The target was a surface antigen domain-containing protein from Streptomyces, possibly a single domain of it. Its binding site lay mostly on β-strands, with nonpolar side chains bordered by polar and positively charged ones.

Target sequence: MTAGALAVLSVLLSVPSAEATGSAARQGNRITVYGSGLHVDSVTTARTPHRIHAQALLTLREKNGKRKRNLRGWTSADTNGDTDHTSWSINENFPNGSRLCTEWKDLSGQILPGMACMIIHR

The starting design was a 67-residue minibinder: MELVNKLYPDYIERLRKDFADDGLDVNLYRAEGGGYNIVFSDDDEIHIPYYSDEAFAAQAAAAAEDD

In silico complex, binder last:
């Protein structure tokens, strides 16, 4: 049968390494976490469709999801075709159940729908 | 997408215990085209992270070593 190797990065596959912890997506927004267990090396986020001067925000939210803080502030994106993307180096351990979430905004400052979150768990 | 909790019953039960205080249920699905989704959910939120076969195996193996 056809292997799942067609799961490219819109899903996952253009990933050059086997070290991604996982990914999640919502309404065109995708977060990909690289690391293992509770340790995060880096986070990549991508969004389709492209928006002029889009920026991404990385937040950390508590296990219960109620308290949050910005882990990385609004960051300009690179664009490749119809996809905006950016990455952050993290190199940090997080408590079991932490959520890393990405949000996007356009040049007008409008928050775009589709916050994507990854639960960091053992 | 097919529910496959039975393939990793001890791991899923551990995750359920870990997240019970948050009120999150945990279910494992085999993703179309390969890999797994671990679905964390309650009445208000749902998280559907995806793991490749290799990533999931590493995650599950690490969890088994924690006792």
């Amino acid at each position: 049968m056809t292997a799942g190797a067609l799961a490219v990065l819109s899903v996952l596959l253009s990933v050059p390494s086997a070290e991604a912890t996982g990914s999640a997506a919502r309404q065109g927004n995708r977060i990909t976490v690289y690391g293992s267990g509770l340790h995060v090396d880096s986070v990549t986020t991508a969004r389709t469709p492209h928006r002029i001067h889009a920026q991404a925000l990385l937040t950390l939210r508590e296990k219960n999801g109620k308290r949050k803080r910005n882990l990385r502030g609004w960051t300009s994106a690179d664009t490749n075709g119809d996809t905006d993307h950016t990455s952050w180096s993290i190199n940090e351990n997080f408590p079991n159940g932490s959520r890393l979430c990405t949000e996007w905004k356009d040049l007008s400052g409008q928050i775009l729908p589709g916050m994507a979150c990854m639960i960091i768990h053992r | 997408m097919e529910l496959v909790n039975k393939l990793y019953p001890d791991y899923i039960e551990r995750l359920r215990k870990d997240f019970a205080d948050d009120g999150l249920d945990v279910n494992l699905y085999r993703a179309e085209g390969g890999g797994y989704n671990i679905v964390f959910s309650d009445d208000d939120e749902i998280h559907i992270p995806y793991y490749s076969d290799e990533a999931f195996a590493a995650q599950a193996a690490a969890a088994a070593e924690d006792d």

The binder's Phe19 and Phe40 rested against the target's Ile119 and His121, while its third strand hydrogen-bonded to the backbone of target Ser23. Each mutant was made from, and compared with, the best design so far, called the template. All structures and changes in binding described here were computed, and none was measured.

## Mutant 1

L15N+D18L+I48L ranked far lower than the template. In the binder's first helix, Leu15 had touched target His121, and Asp18 had hydrogen-bonded to target Lys63 and Asn96. The mutations reversed the polarity of both positions, which may have spoiled these contacts, but the mutant could not be placed reliably on the target.

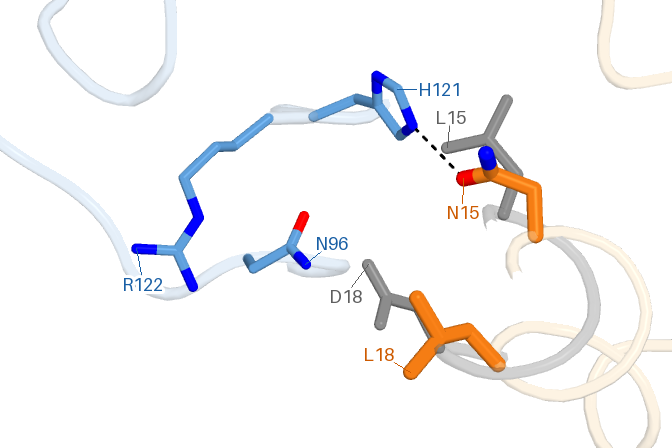
D18L and L15N near target Asn96, His121 and Arg122, with old side chains in gray, new ones in orange and target residues in blue. The close-ups each come from a single predicted structure, whose polar contacts are dashed; some don't hold up in repeat predictions, and the text doesn't count them.

## Mutant 2

V4I+E45N+Y51F was predicted to diminish binding sharply. No dependable complex emerged, although two losses seemed likely. Neutral asparagine could not keep the salt bridge from binder Glu45 to target Arg99, and phenylalanine lacked the hydroxyl of binder Tyr51, a third-strand residue that had hydrogen-bonded to target His121.

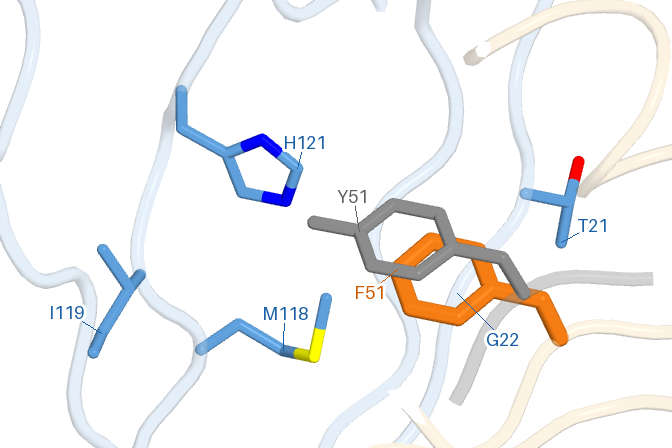
Y51F with target Thr21, Gly22, Met118 and His121.

## Mutant 3

L15Y+D18P+Y51F was predicted to be very harmful, and its binding mode was uncertain. Besides removing the same hydroxyl, it put proline into the binder's first helix. Proline has no backbone amide hydrogen and may have distorted the turn facing target Lys63 and Asn96.

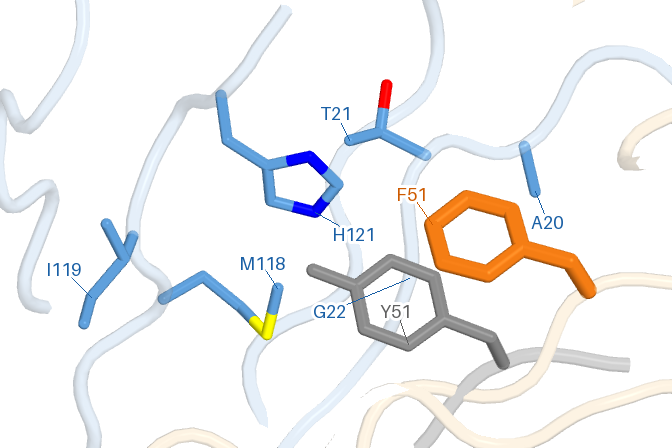
Y51F beside target Ala20, Thr21, Met118 and His121.

## Mutant 4

With F19I+Y51R, the design ranked much lower. Two aromatic rings disappeared, one from against target Ile119 and His121, the other from against target Thr21, Gly22 and Met118. A smaller branched side chain and a flexible cation were plausibly poor substitutes, though no trustworthy model showed how they sat.

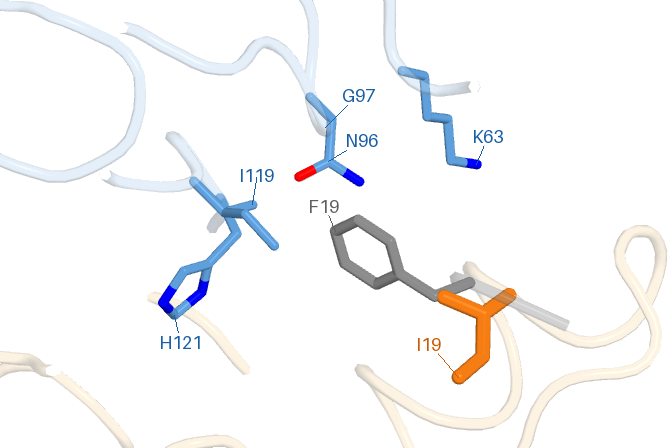
F19I, overlaid on the template's pose, near target Lys63, Gly97, Ile119 and His121.

## Mutant 5

L24F+Y50I also ranked far lower. Binder Leu24 had only grazed target Arg99, and binder Tyr50 had bonded to target Ser23 through backbone atoms, which isoleucine also has. The old contacts offered no clear explanation, and the new ones could not be assigned.

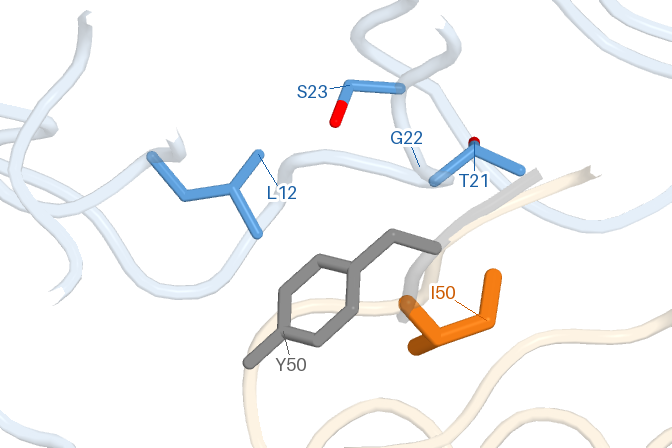
Y50I, overlaid on the template's pose, near target Thr21, Gly22 and Ser23.

## Mutant 6

D18E+F40L was predicted to diminish binding greatly, and it gave no convincing complex. Even conservative mutations alter shape: the longer glutamate may have overreached target Asn96, and leucine may have covered target Ile119 and His121 less well than the second strand's Phe40 had.

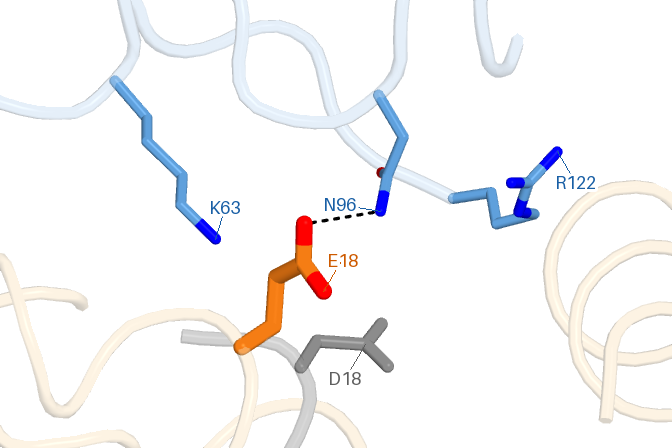
D18E with target Lys63, Asn96 and Arg122.

## Mutant 7

F19H+L24W+G34T ranked lower. The binder's new Trp24 reached from the first strand to target Lys63, Arg99 and Ile119. However, the smaller, more polar His19 merely brushed the target, binder Asp18 lost its hydrogen bonds, and Thr34 made no lasting contact. The losses along the first helix apparently outweighed the added packing.

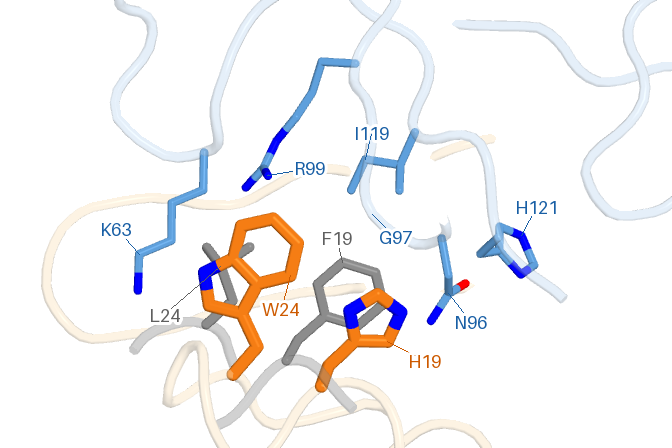
F19H and L24W among target Lys63, Arg99, Ile119 and His121.

## Mutant 8

Y51S+Q59Y was predicted to be severely harmful. Binder Tyr51 and Gln59, the latter in the second helix, had both hydrogen-bonded to target His121. The new arrangement was unresolved, but serine was probably too short, and tyrosine too bulky, to take over these roles.

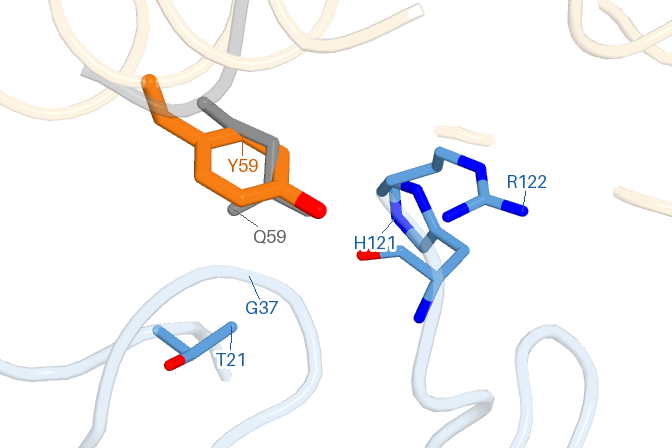
Q59Y, overlaid on the template's pose, near target Gly37, His121 and Arg122.

## Mutant 9

L24D+F40T ranked far below the template and had no well-defined position on the target. Aspartate might have attracted target Arg99, but small, polar threonine was unlikely to replace a phenyl ring against target Ile119 and His121.

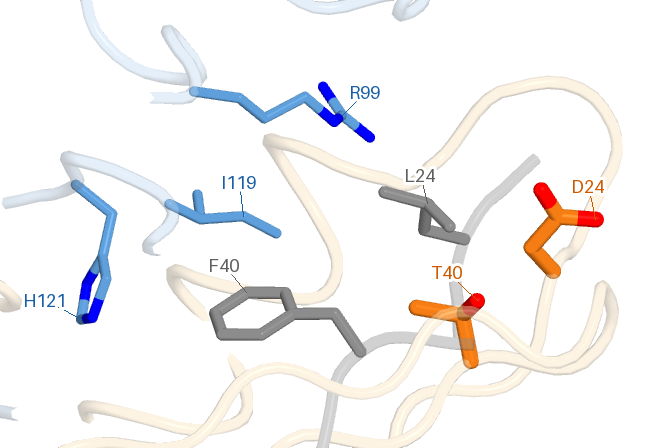
F40T and L24D, overlaid on the template's pose, near target Arg99, Ile119 and His121.

## Mutant 10

Predicted binding diminished steeply with Y11E+L24W+G34Y. Binder Tyr11, in the first helix, had lain against target Arg122. Glutamate offered a complementary charge but gave up the flat ring, while replacing binder Gly34 may have strained the fold. Without a reliable structure, both explanations remained tentative.

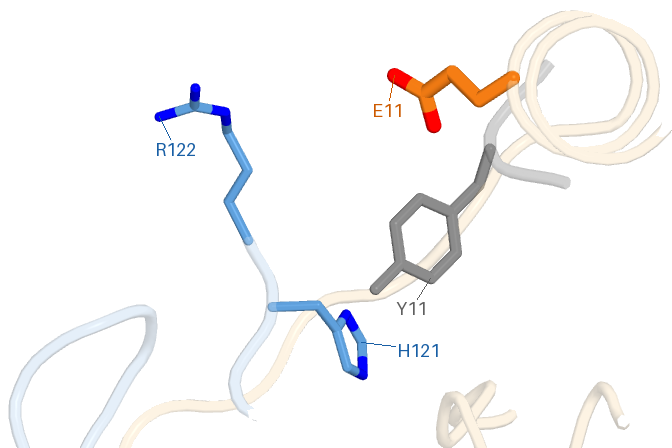
Y11E, overlaid on the template's pose, near target His121 and Arg122.

## Mutant 11

L28I+Q59S+A61D ranked much lower, and its interface could not be modelled with confidence. Of these binder positions, only Gln59 had steadily touched the target. Shortening it may have broken its bonds to target His121, although the other mutations could have disturbed the binder's own packing.

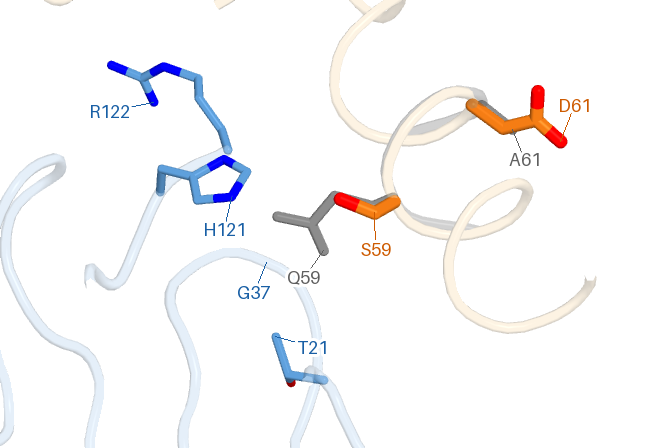
Q59S and A61D, overlaid on the template's pose, near target Gly37, His121 and Arg122.

## Mutant 12

E32P+I48T was predicted to boost binding greatly and became the template. The contacts did not explain the gain. Binder position 32 made no steady target contact, Thr48 skimmed target Ser23 as isoleucine had, and binder Phe19 lost its packing and Asp22 its salt bridge with target Lys63. Proline may have stiffened its loop, or threonine may have suited the third strand, but neither was tested alone.

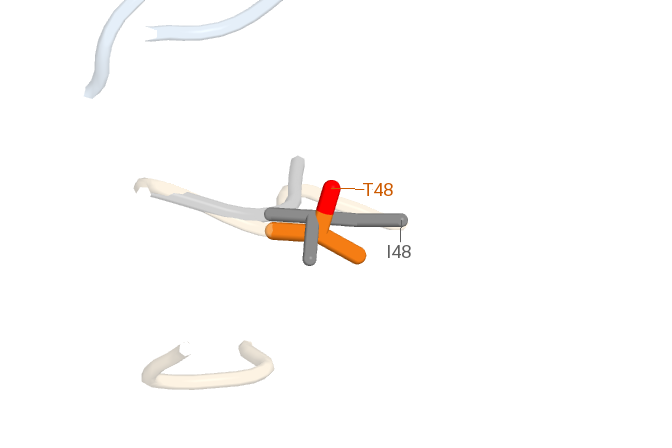
I48T, with no target residue close enough to be drawn.

## Mutant 13

Y51A+A58K ranked far lower than the new template. Binder Ala51 formed a backbone hydrogen bond with target Thr21 but gave up the tyrosine's packing and its bond to target His121. Lys58 lost alanine's contact with target Ala20. Salt bridges formed with target Lys63 and Arg26, yet those with Arg99 vanished, as did the strand pairing at target Ser23. The new polar contacts apparently could not compensate.

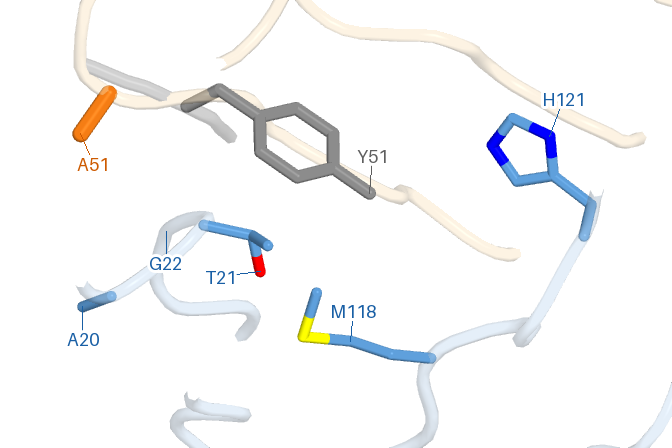
Y51A with target Ala20, Thr21, Gly22, Met118 and His121.

## Mutant 14

A58S+D66P was predicted to be very harmful. The binder's second helix lost its contact from position 58 to target Ala20 and a glancing one from position 66 to target Arg122. These losses seemed small for such an effect, so the poorer helix-forming tendencies of serine and proline may have contributed.

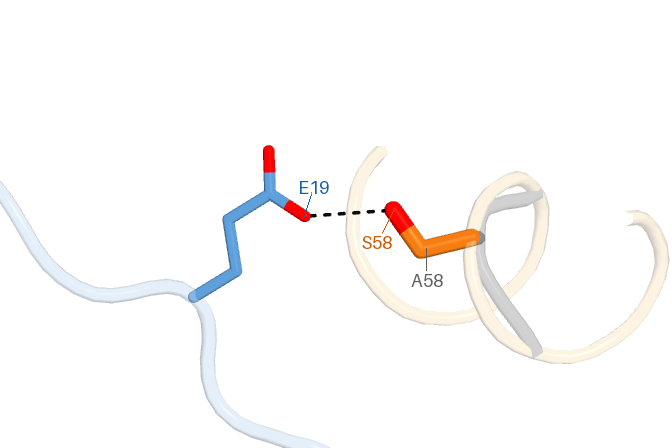
A58S near target Glu19, with the template overlaid on the mutant's pose.

## Mutant 15

The combination F40Y+Y51F+Q59S ranked much lower. Binder Tyr40 scarcely reached target Ile119. Phe51 still lay against target Met118 and His121 but made no hydrogen bond, and Ser59 bonded to the target backbone at Arg122 instead of Gly37 and His121. The binder shifted, and its Glu45 lost the salt bridge to target Arg99. Together, these changes suggested that the residues surrounding target His121 had helped to position the binder.

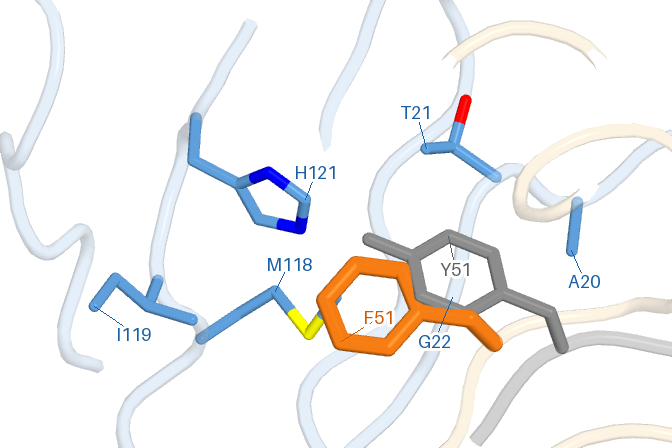
Y51F near target Thr21, Met118, Ile119 and His121.

## Mutant 16

F19I+Y51F was predicted to diminish binding markedly, leaving no credible model of the complex. Both binder residues had contacted target His121, so losing a ring from one and a hydroxyl from the other may have loosened the fit around it.

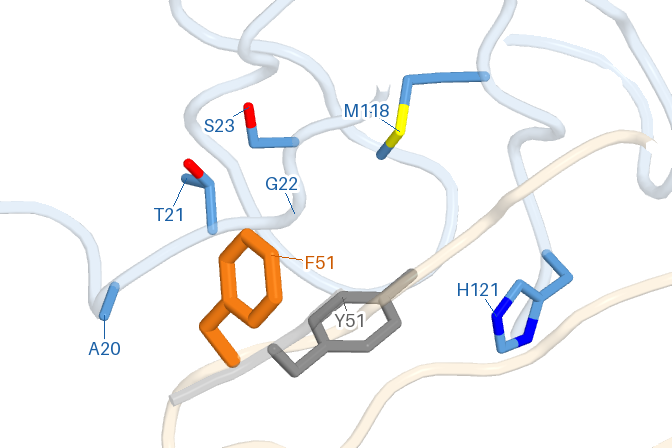
Y51F beside target Thr21, Ser23, Met118 and His121.

## Mutant 17

L15Y+D21T+T48N ranked far lower. The larger Tyr15 reached target Ile119 and His121, Thr21 touched the target only lightly, and Asn48 lost contact. The binder moved and formed new salt bridges, but its Tyr11 left target Arg122 and its Asp22 no longer paired with target Arg99. Extra bulk at position 15 may have displaced the first helix.

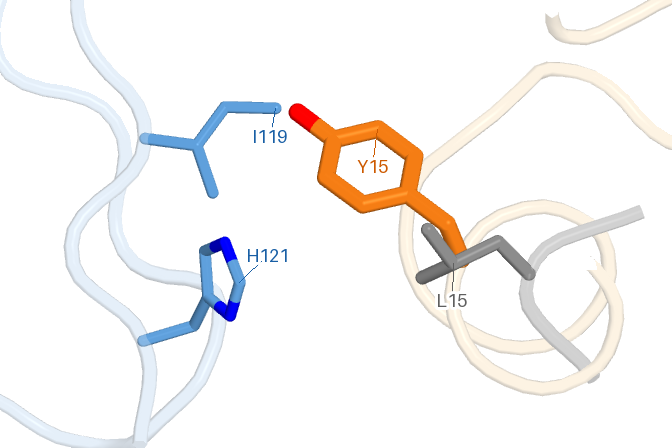
L15Y near target Ile119 and His121, with the template overlaid on the mutant's pose.

## Mutant 18

K6E+N37L+P49W was predicted to be helpful, and all three mutations joined the template. Binder Pro49 had touched target Met118 and Ile119. The broad indole of Trp49 spread across target Ala20, Thr21, Gly22, Val33, Met118 and His121, and the residue hydrogen-bonded to the backbone of target Ile119.

The third strand slid in register, so that binder Thr48 paired with target Ser23 and binder Tyr50 with target Thr21. Binder Tyr51 withdrew from target Gly22 and Met118, while Leu24 gained packing against target Ile119 and His47 a bond to target Cys117. Tryptophan was the likeliest cause of the gain, since Glu6 and Leu37 made no steady target contact, but its effect was not isolated.

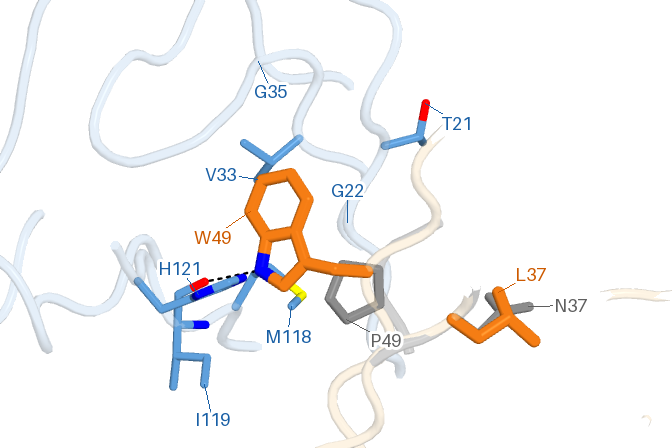
P49W and N37L with target Thr21, Val33, Met118, Ile119 and His121, the template overlaid on the mutant's pose.

## Mutant 19

D22Y+A55K ranked lower than this template. Binder Tyr22 traded a salt bridge with target Lys63 for packing against Lys63, Gly97 and Ile119 and a hydrogen bond to Gly97, while binder Lys55 leaned on target Glu19. Target Ile119 lost its packing with binder Leu24 and its bond to binder His47. The ring may thus have made its contacts at its neighbors' expense.

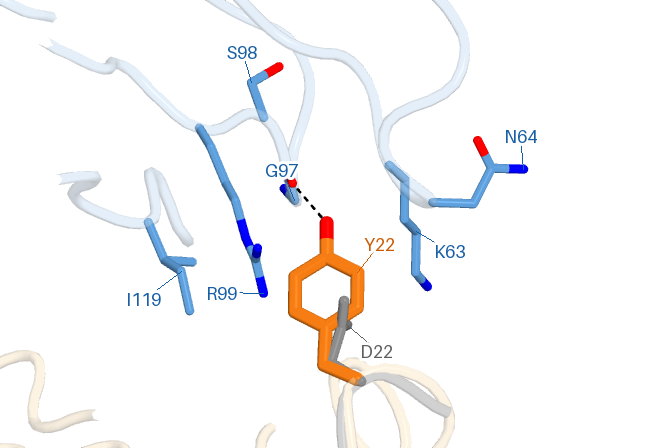
D22Y near target Lys63, Gly97 and Ile119, with the template overlaid on the mutant's pose.

## What the predictions favored

The best design was mutant 18, which carried K6E+E32P+N37L+I48T+P49W and ranked far higher than the start.

Final sequence: MELVNELYPDYIERLRKDFADDGLDVNLYRAPGGGYLIVFSDDDEIHTWYYSDEAFAAQAAAAAEDD

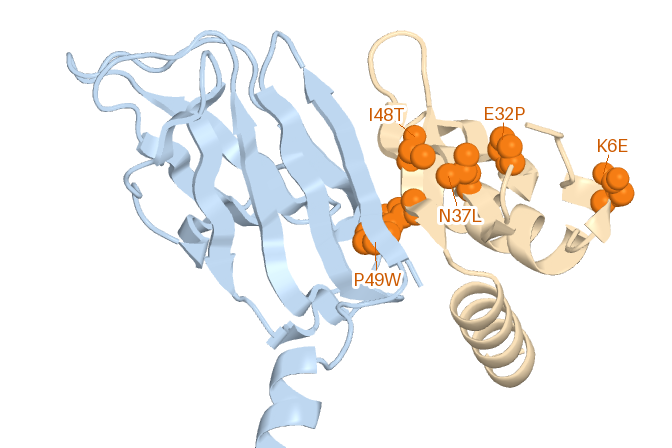
The final complex, with the target in pale blue, the binder in pale orange and side chains that differ from the start as orange spheres.

The predictions favored aromatic side chains around target Met118, Ile119 and His121: phenylalanine at binder positions 19 and 40, tryptophan at 49, and tyrosine at 51, able both to pack and to hydrogen-bond. Binder Thr48 and Tyr50 paired with the target's strand, His47 and Gln59 bonded to its backbone, and Tyr11 lay against its Arg122. At the rim, acidic residues suited the target's positive charges, with binder Asp21 and Asp22 facing Lys63 and Glu45 facing Arg99, while Asp18 bonded to target Asn96.

They disfavored mutants that shrank the central rings, removed hydrogen bonds to target His121 or put proline into a helix, and added bulk did not pay when established contacts were lost. Because every mutant combined several mutations, these preferences described the interface as a whole more securely than any single position.